# Fitting a minibinder to a DUF2384 protein

How does a small helical protein grip a surface where greasy side chains lie right beside polar ones? The site on this DUF2384 domain-containing protein, from a Gemmatimonadota bacterium, mixes methionines, leucines and aromatic rings with arginines, histidines and exposed loop backbone.

Target sequence: MDNSSIPNGKHMKHSKPGSGSEVYPLLVREGAVAAVRSGLAFSALDDVAGAAGVGRLALARVIGLPSTTLARRRKAGSLSSEESDRLVRVARLVSMVHEMMGGNEVAARRWLRDSHELLEGESPLERASTEVGGREVEQIIGRLAHGVFS

Starting binder: MIEFLEDLIEAFEEKGNTEKANQAKKDLKAVKEALKKKAKTKEEFIKIFKEANGKASEEQAQAMADLYFAIYQ

Structures and outcomes here are computed, not measured, and each effect comes from comparing modelled interfaces. Each variant is judged against the parent, the best design so far. Residues numbered up to 73 are the binder's, and higher numbers are the target's.

## Helices 1 and 4 across the site

What happens with A63R and A70W? Predicted binding is sharply reduced. Ala63 rests on the target's His146, whereas arginine only grazes that area, perhaps deterred by nearby Arg143. Trp70 reaches Glu136 and Ile140, but binder helix 2 loses its contacts with Val148 and Phe149.

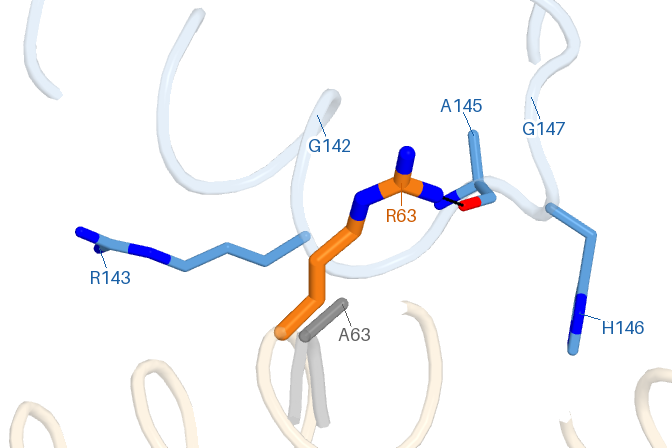
A63R near Arg143, His146 and Gly147, with the old side chain gray, the new one orange and target residues blue. Throughout, dashed lines are the polar contacts of just the one model drawn; the description keeps to bonds found in a majority of the models.

How do F12Q and K15E fare? They greatly reduce predicted binding. Phe12 lies against the target's Met101, Gly102 and Phe149, and glutamine trades that packing for a hydrogen bond to the Met100 backbone. Glu15 stays on Asn104, but the binder shifts, suggesting that the ring helps seat it.

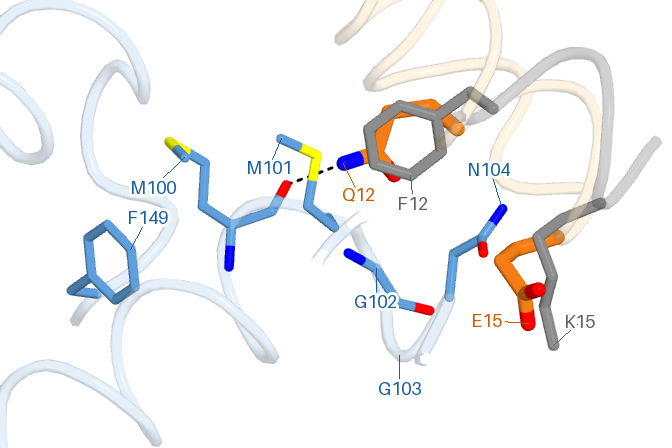
F12Q and K15E beside Met100, Met101, Asn104 and Phe149.

What about F4T with D7M? Predicted binding is improved, and this becomes the parent. Thr4 gives up phenylalanine's broad hydrophobic contact but hydrogen-bonds to the target's Trp111, as Asp7 did before. Met7 lies along Trp111 and Arg110, where a flexible, uncharged chain plausibly suits the ring and the arginine's hydrocarbon stem. The gain comes despite lost salt bridges to Arg110, and belongs to the pair.

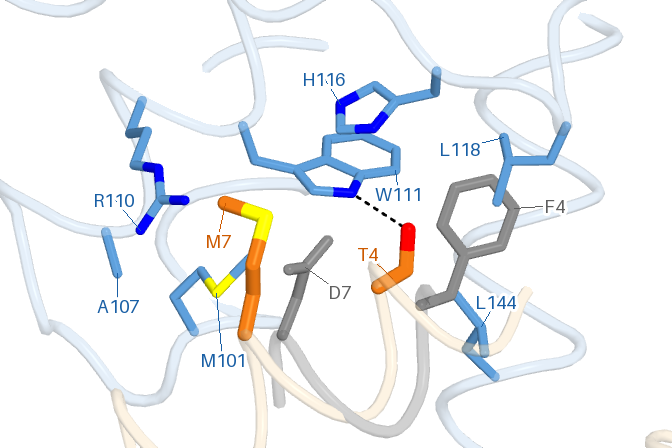
F4T and D7M around Arg110, Trp111 and His116.

## Positions 66, 67 and 12

What do D66W and L67K do? Predicted binding is heavily reduced, and the model cannot place the binder reliably. Asp66 touches the target's Arg143, while Leu67 nestles among Ile140, Arg143 and Leu144. Added bulk and a positive charge may both be unwelcome there.

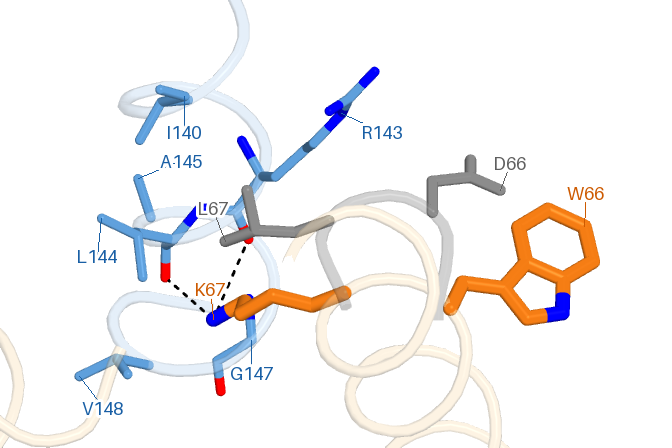
D66W and L67K near Ile140, Arg143 and Leu144.

And F12K with L67Q? Again predicted binding is greatly reduced, with no dependable arrangement of the complex. Both swaps put polar groups on hydrophobic patches, around the target's Phe149 and Leu144, where shedding water is probably costly.

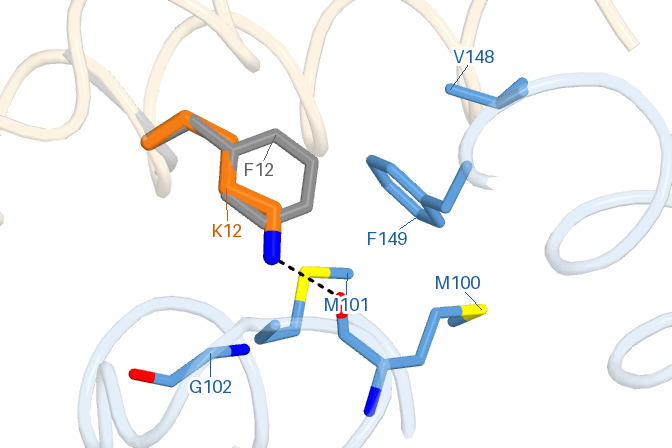
F12K beside Met101, Val148 and Phe149.

## Along helix 1 and its neighbours

How does the parent take T4E and L5Y? Predicted binding is reduced. Glu4 keeps a hydrogen bond to the target's Trp111 and adds one to His116, while Tyr5 bonds to the backbone of Leu144, which Leu5 only brushes. Yet Met7 leaves Arg110, and a charge against Leu118 and Leu144 may cost more than the new bonds return.

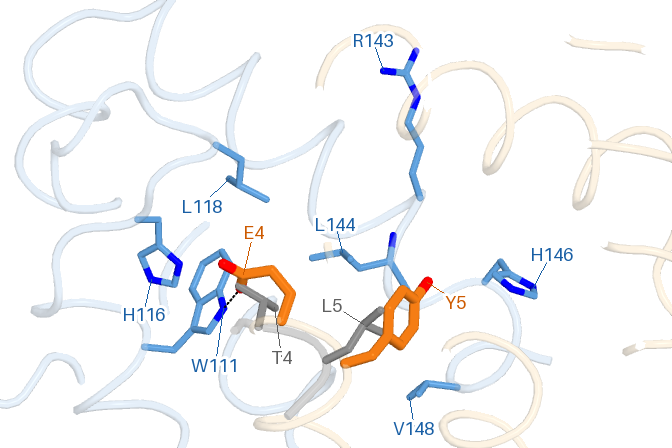
T4E and L5Y near Trp111, His116 and Leu144.

What comes of T4M and K15T? This pair reduces predicted binding. Met4 spreads over the target's Trp111, His116, Leu118 and Leu144 but lacks threonine's hydrogen bond, and Thr15 still touches Asn104. Position 4 may favor a small polar group over wider coverage.

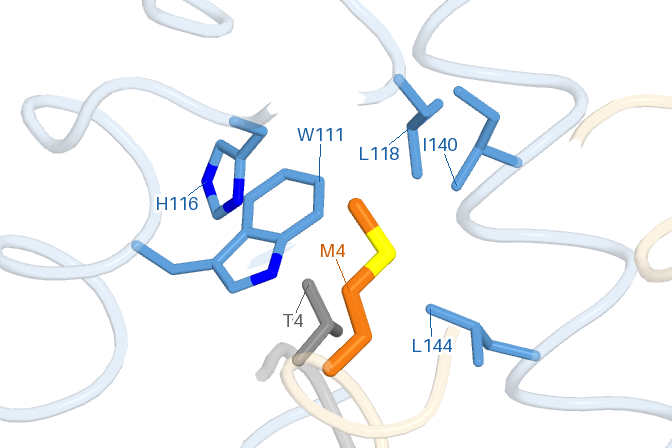
T4M among Trp111, His116, Leu118 and Leu144.

What is the effect of F12Y and D66Q? Predicted binding is essentially unchanged, so the parent stays. Tyr12 keeps a ring on the target's Gly102 and Val148 and bonds to the Met100 backbone, though it leaves Phe149. Gln66 adds a hydrogen bond to Arg143. The new bonds may merely replace ones to water.

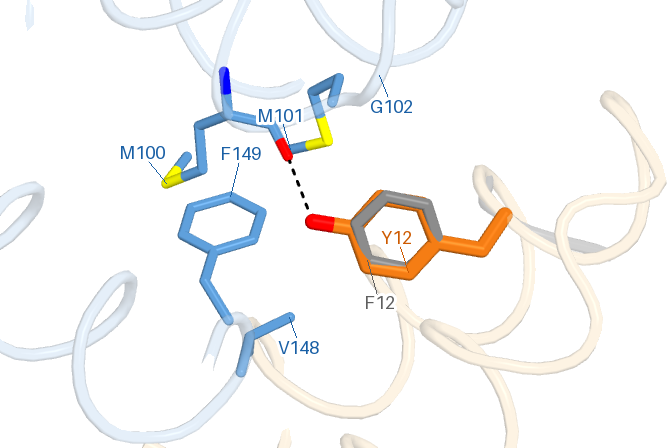
F12Y beside Met100, Gly102 and Val148.

How about A11V and K15R? Predicted binding is reduced by a wide margin. Ala11 sits against the target's Met101 and Asn104, with a backbone hydrogen bond to the latter. Valine keeps the packing without the bond, and Arg15 moves from Asn104 to Gly102. A branched side chain may crowd this close approach.

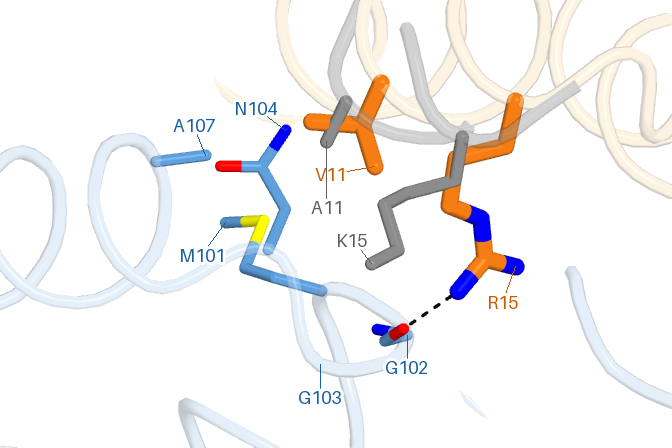
A11V and K15R along Met101, Gly102 and Asn104.

Where do L8I and E59L lead? They leave predicted binding about the same. Ile8 covers the target's Met100 and Met101 just as leucine does, a like-for-like exchange. Position 59 hardly reaches His146 as glutamate and has no stable contact as leucine.

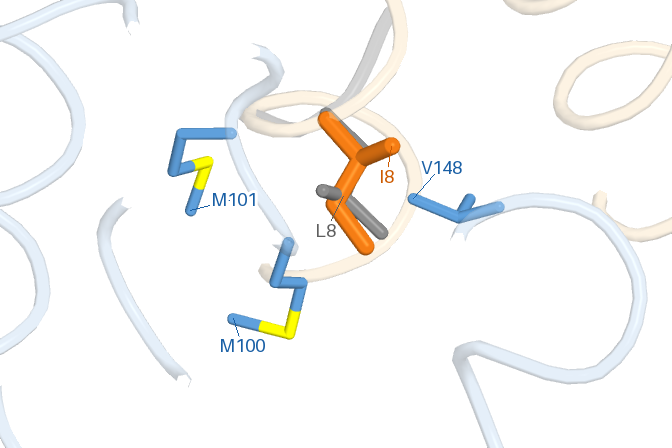
L8I against Met100 and Met101.

What if F12Y comes with A24L? Predicted binding is again effectively unchanged. Tyr12 bonds to the target's backbone at Met100 and Gly102, and Leu24 settles on Val148, which alanine only skims. Tyrosine seems a fair substitute for phenylalanine, but neither swap is kept.

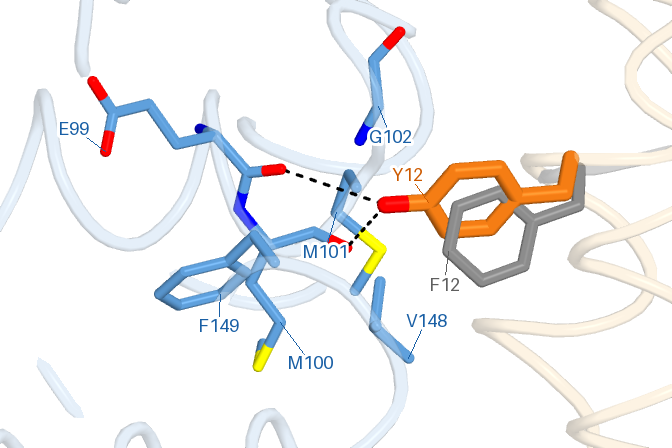
F12Y near Met100, Met101 and Gly102.

What follows from A11L and F12W? The result is greatly reduced predicted binding and no trustworthy placement of the binder. Both swaps enlarge side chains facing the target's Met101 to Asn104 stretch, which may lack room for them.

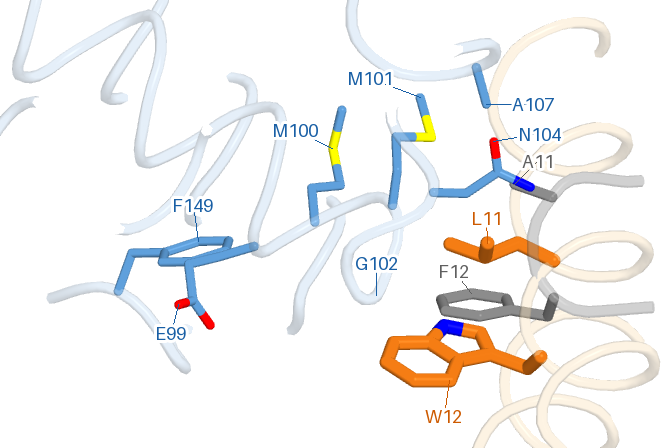
A11L and F12W by Met101, Gly102 and Asn104.

And M7A with A11H? Predicted binding is steeply reduced, and the docking is again uncertain. Ala7 is probably too short to cover the target's Arg110 and Trp111, while histidine brings a ring to alanine's snug spot. Every variant enlarging position 11 has fared badly, though always with a second swap.

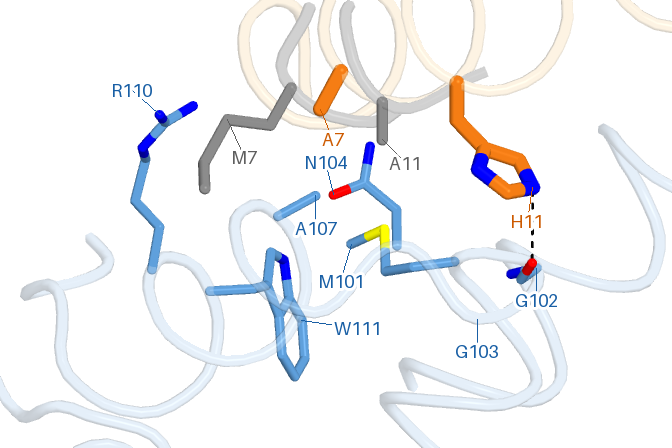
M7A and A11H near Asn104, Arg110 and Trp111.

How do L8W and K15S turn out? Predicted binding is much reduced. Trp8 extends beyond the target's Met100 and Met101 to Leu144, Ala145, Val148 and Phe149, while Ser15 loses hold of Asn104. That loss or a crowded ring could be responsible, so touching more of the target is no guarantee of a better fit.

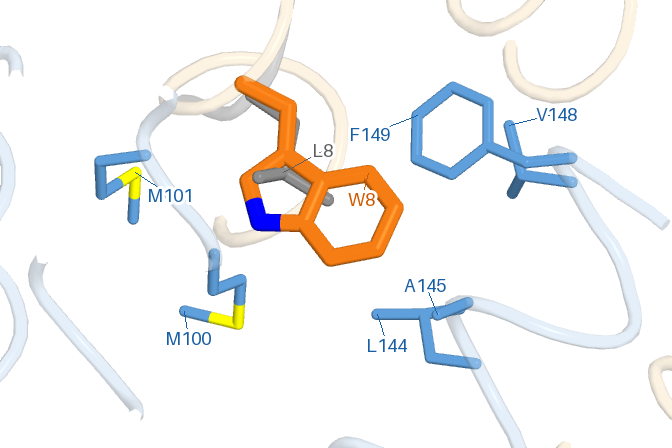
L8W among Met100, Met101, Leu144 and Phe149.

## The edge near His116 and Leu118

What changes with E3R and I71A? Predicted binding is improved, and both swaps enter the parent. Glu3 only skirts the target's Ser115 and His116, Arg3 has no lasting contact, and Ala71 touches Leu118 as isoleucine does. These contacts don't explain the gain, although elsewhere Thr4 now reaches Leu144 and Gln23 meets Phe149.

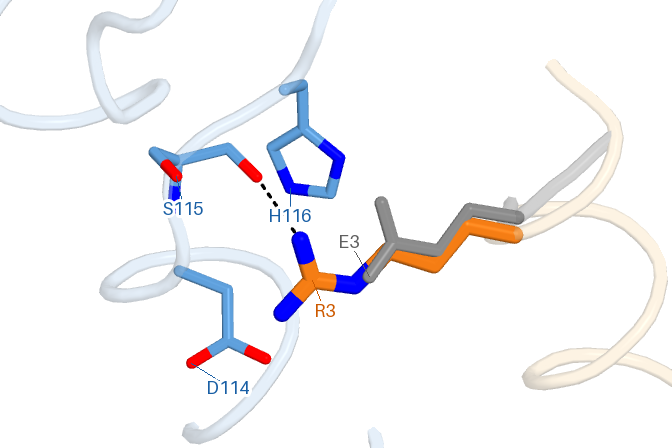
E3R near Asp114, Ser115 and His116.

## The Met101 loop and the Arg143 helix

What do F12A and A70S bring? They reduce predicted binding. Ala12 loses phenylalanine's hold on the target's Met101, Gly102 and Phe149, while position 70 stays marginal beside Leu118. The missing ring is the likelier cause.

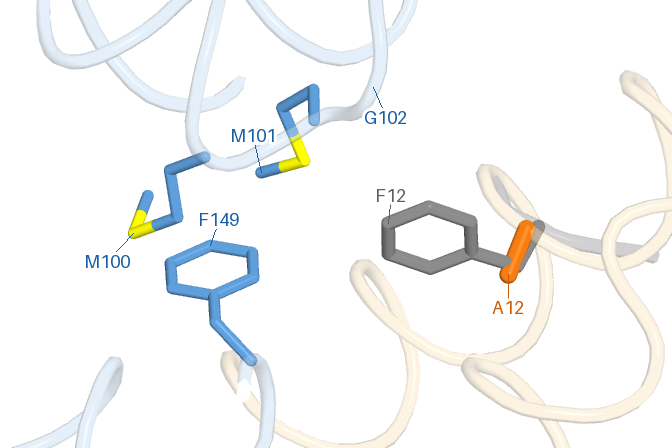
F12A facing Met101, Gly102 and Phe149.

How does F12M do alongside L67I? Predicted binding is reduced here too. Met12 touches the same target residues as phenylalanine, Ile67 exchanges Ile140 for Leu118, and Gln23 slips off Phe149. With both swaps hydrophobic, shape may matter as much as greasiness.

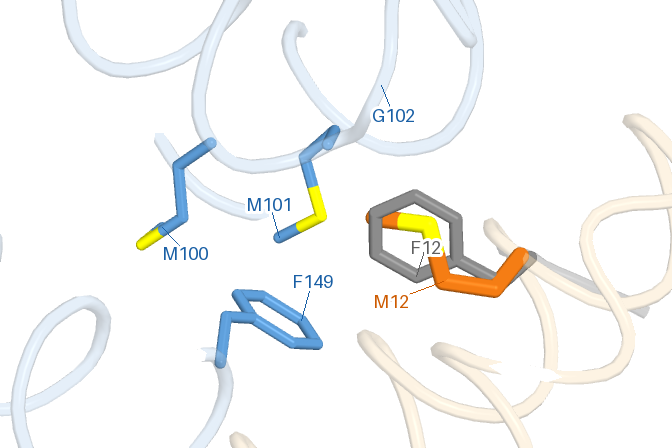
F12M against Met101, Gly102 and Phe149.

What about K15E with A63I? Predicted binding is improved, making this the parent. Glu15 adds a hydrogen bond to the target's Asn104, and Ile63 extends alanine's contact with Arg143 and His146 to Gly147. Gln23 also bonds to Ser150, while Ala11 loses its backbone bond. K15E's earlier poor showing may therefore reflect its partner, F12Q, though neither swap here is tested alone.

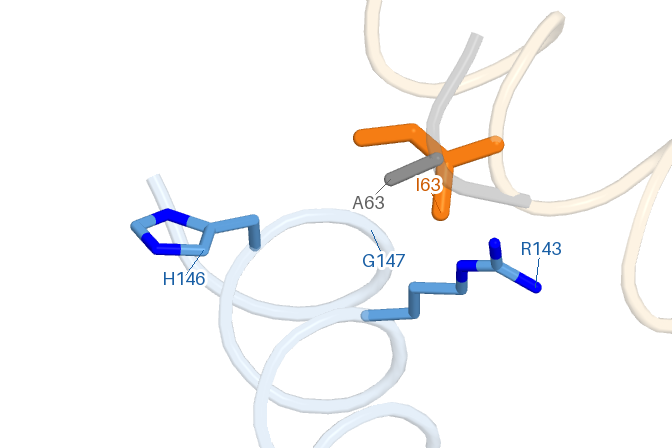
A63I against Arg143, His146 and Gly147.

## What this target wants

The best design carries E3R, F4T, D7M, K15E, A63I and I71A. Its modelled interface is confident, and its predicted binding is greatly improved over the start.

Final binder: MIRTLEMLIEAFEEEGNTEKANQAKKDLKAVKEALKKKAKTKEEFIKIFKEANGKASEEQAQIMADLYFAAYQ

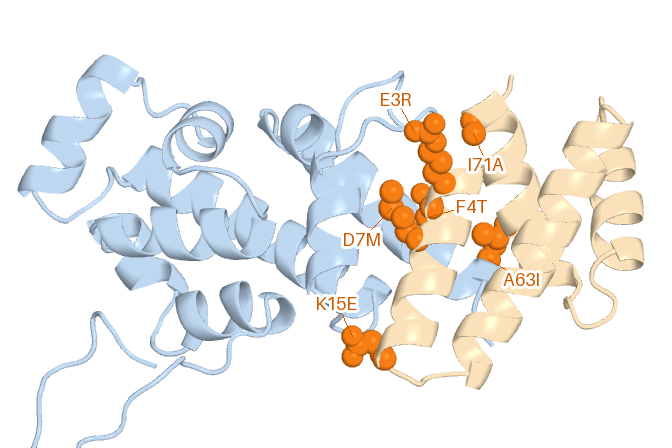
The final complex, with the target pale blue, the binder pale orange and side chains that differ from the start as orange spheres.

The predictions favor a closely fitted hydrophobic face on binder helix 1: leucine or isoleucine at 8 against the target's Met100 and Met101, alanine at 11, and phenylalanine or tyrosine at 12 by Gly102. Threonine at 4 and methionine at 7 together suit Trp111. On helix 4, they favor Leu67 against Leu144 and Ile63 against Arg143 and His146. Polar side chains fit the rim, with Glu14 and Glu15 bonding to the target's Asn104 and Gln23 to Ser150.

Since the swaps all come in pairs, the warnings are inferences. The predictions argue against enlarging position 11, tryptophan at 8 or 12, removing the ring at 12, polar side chains at 67, and arginine at 63.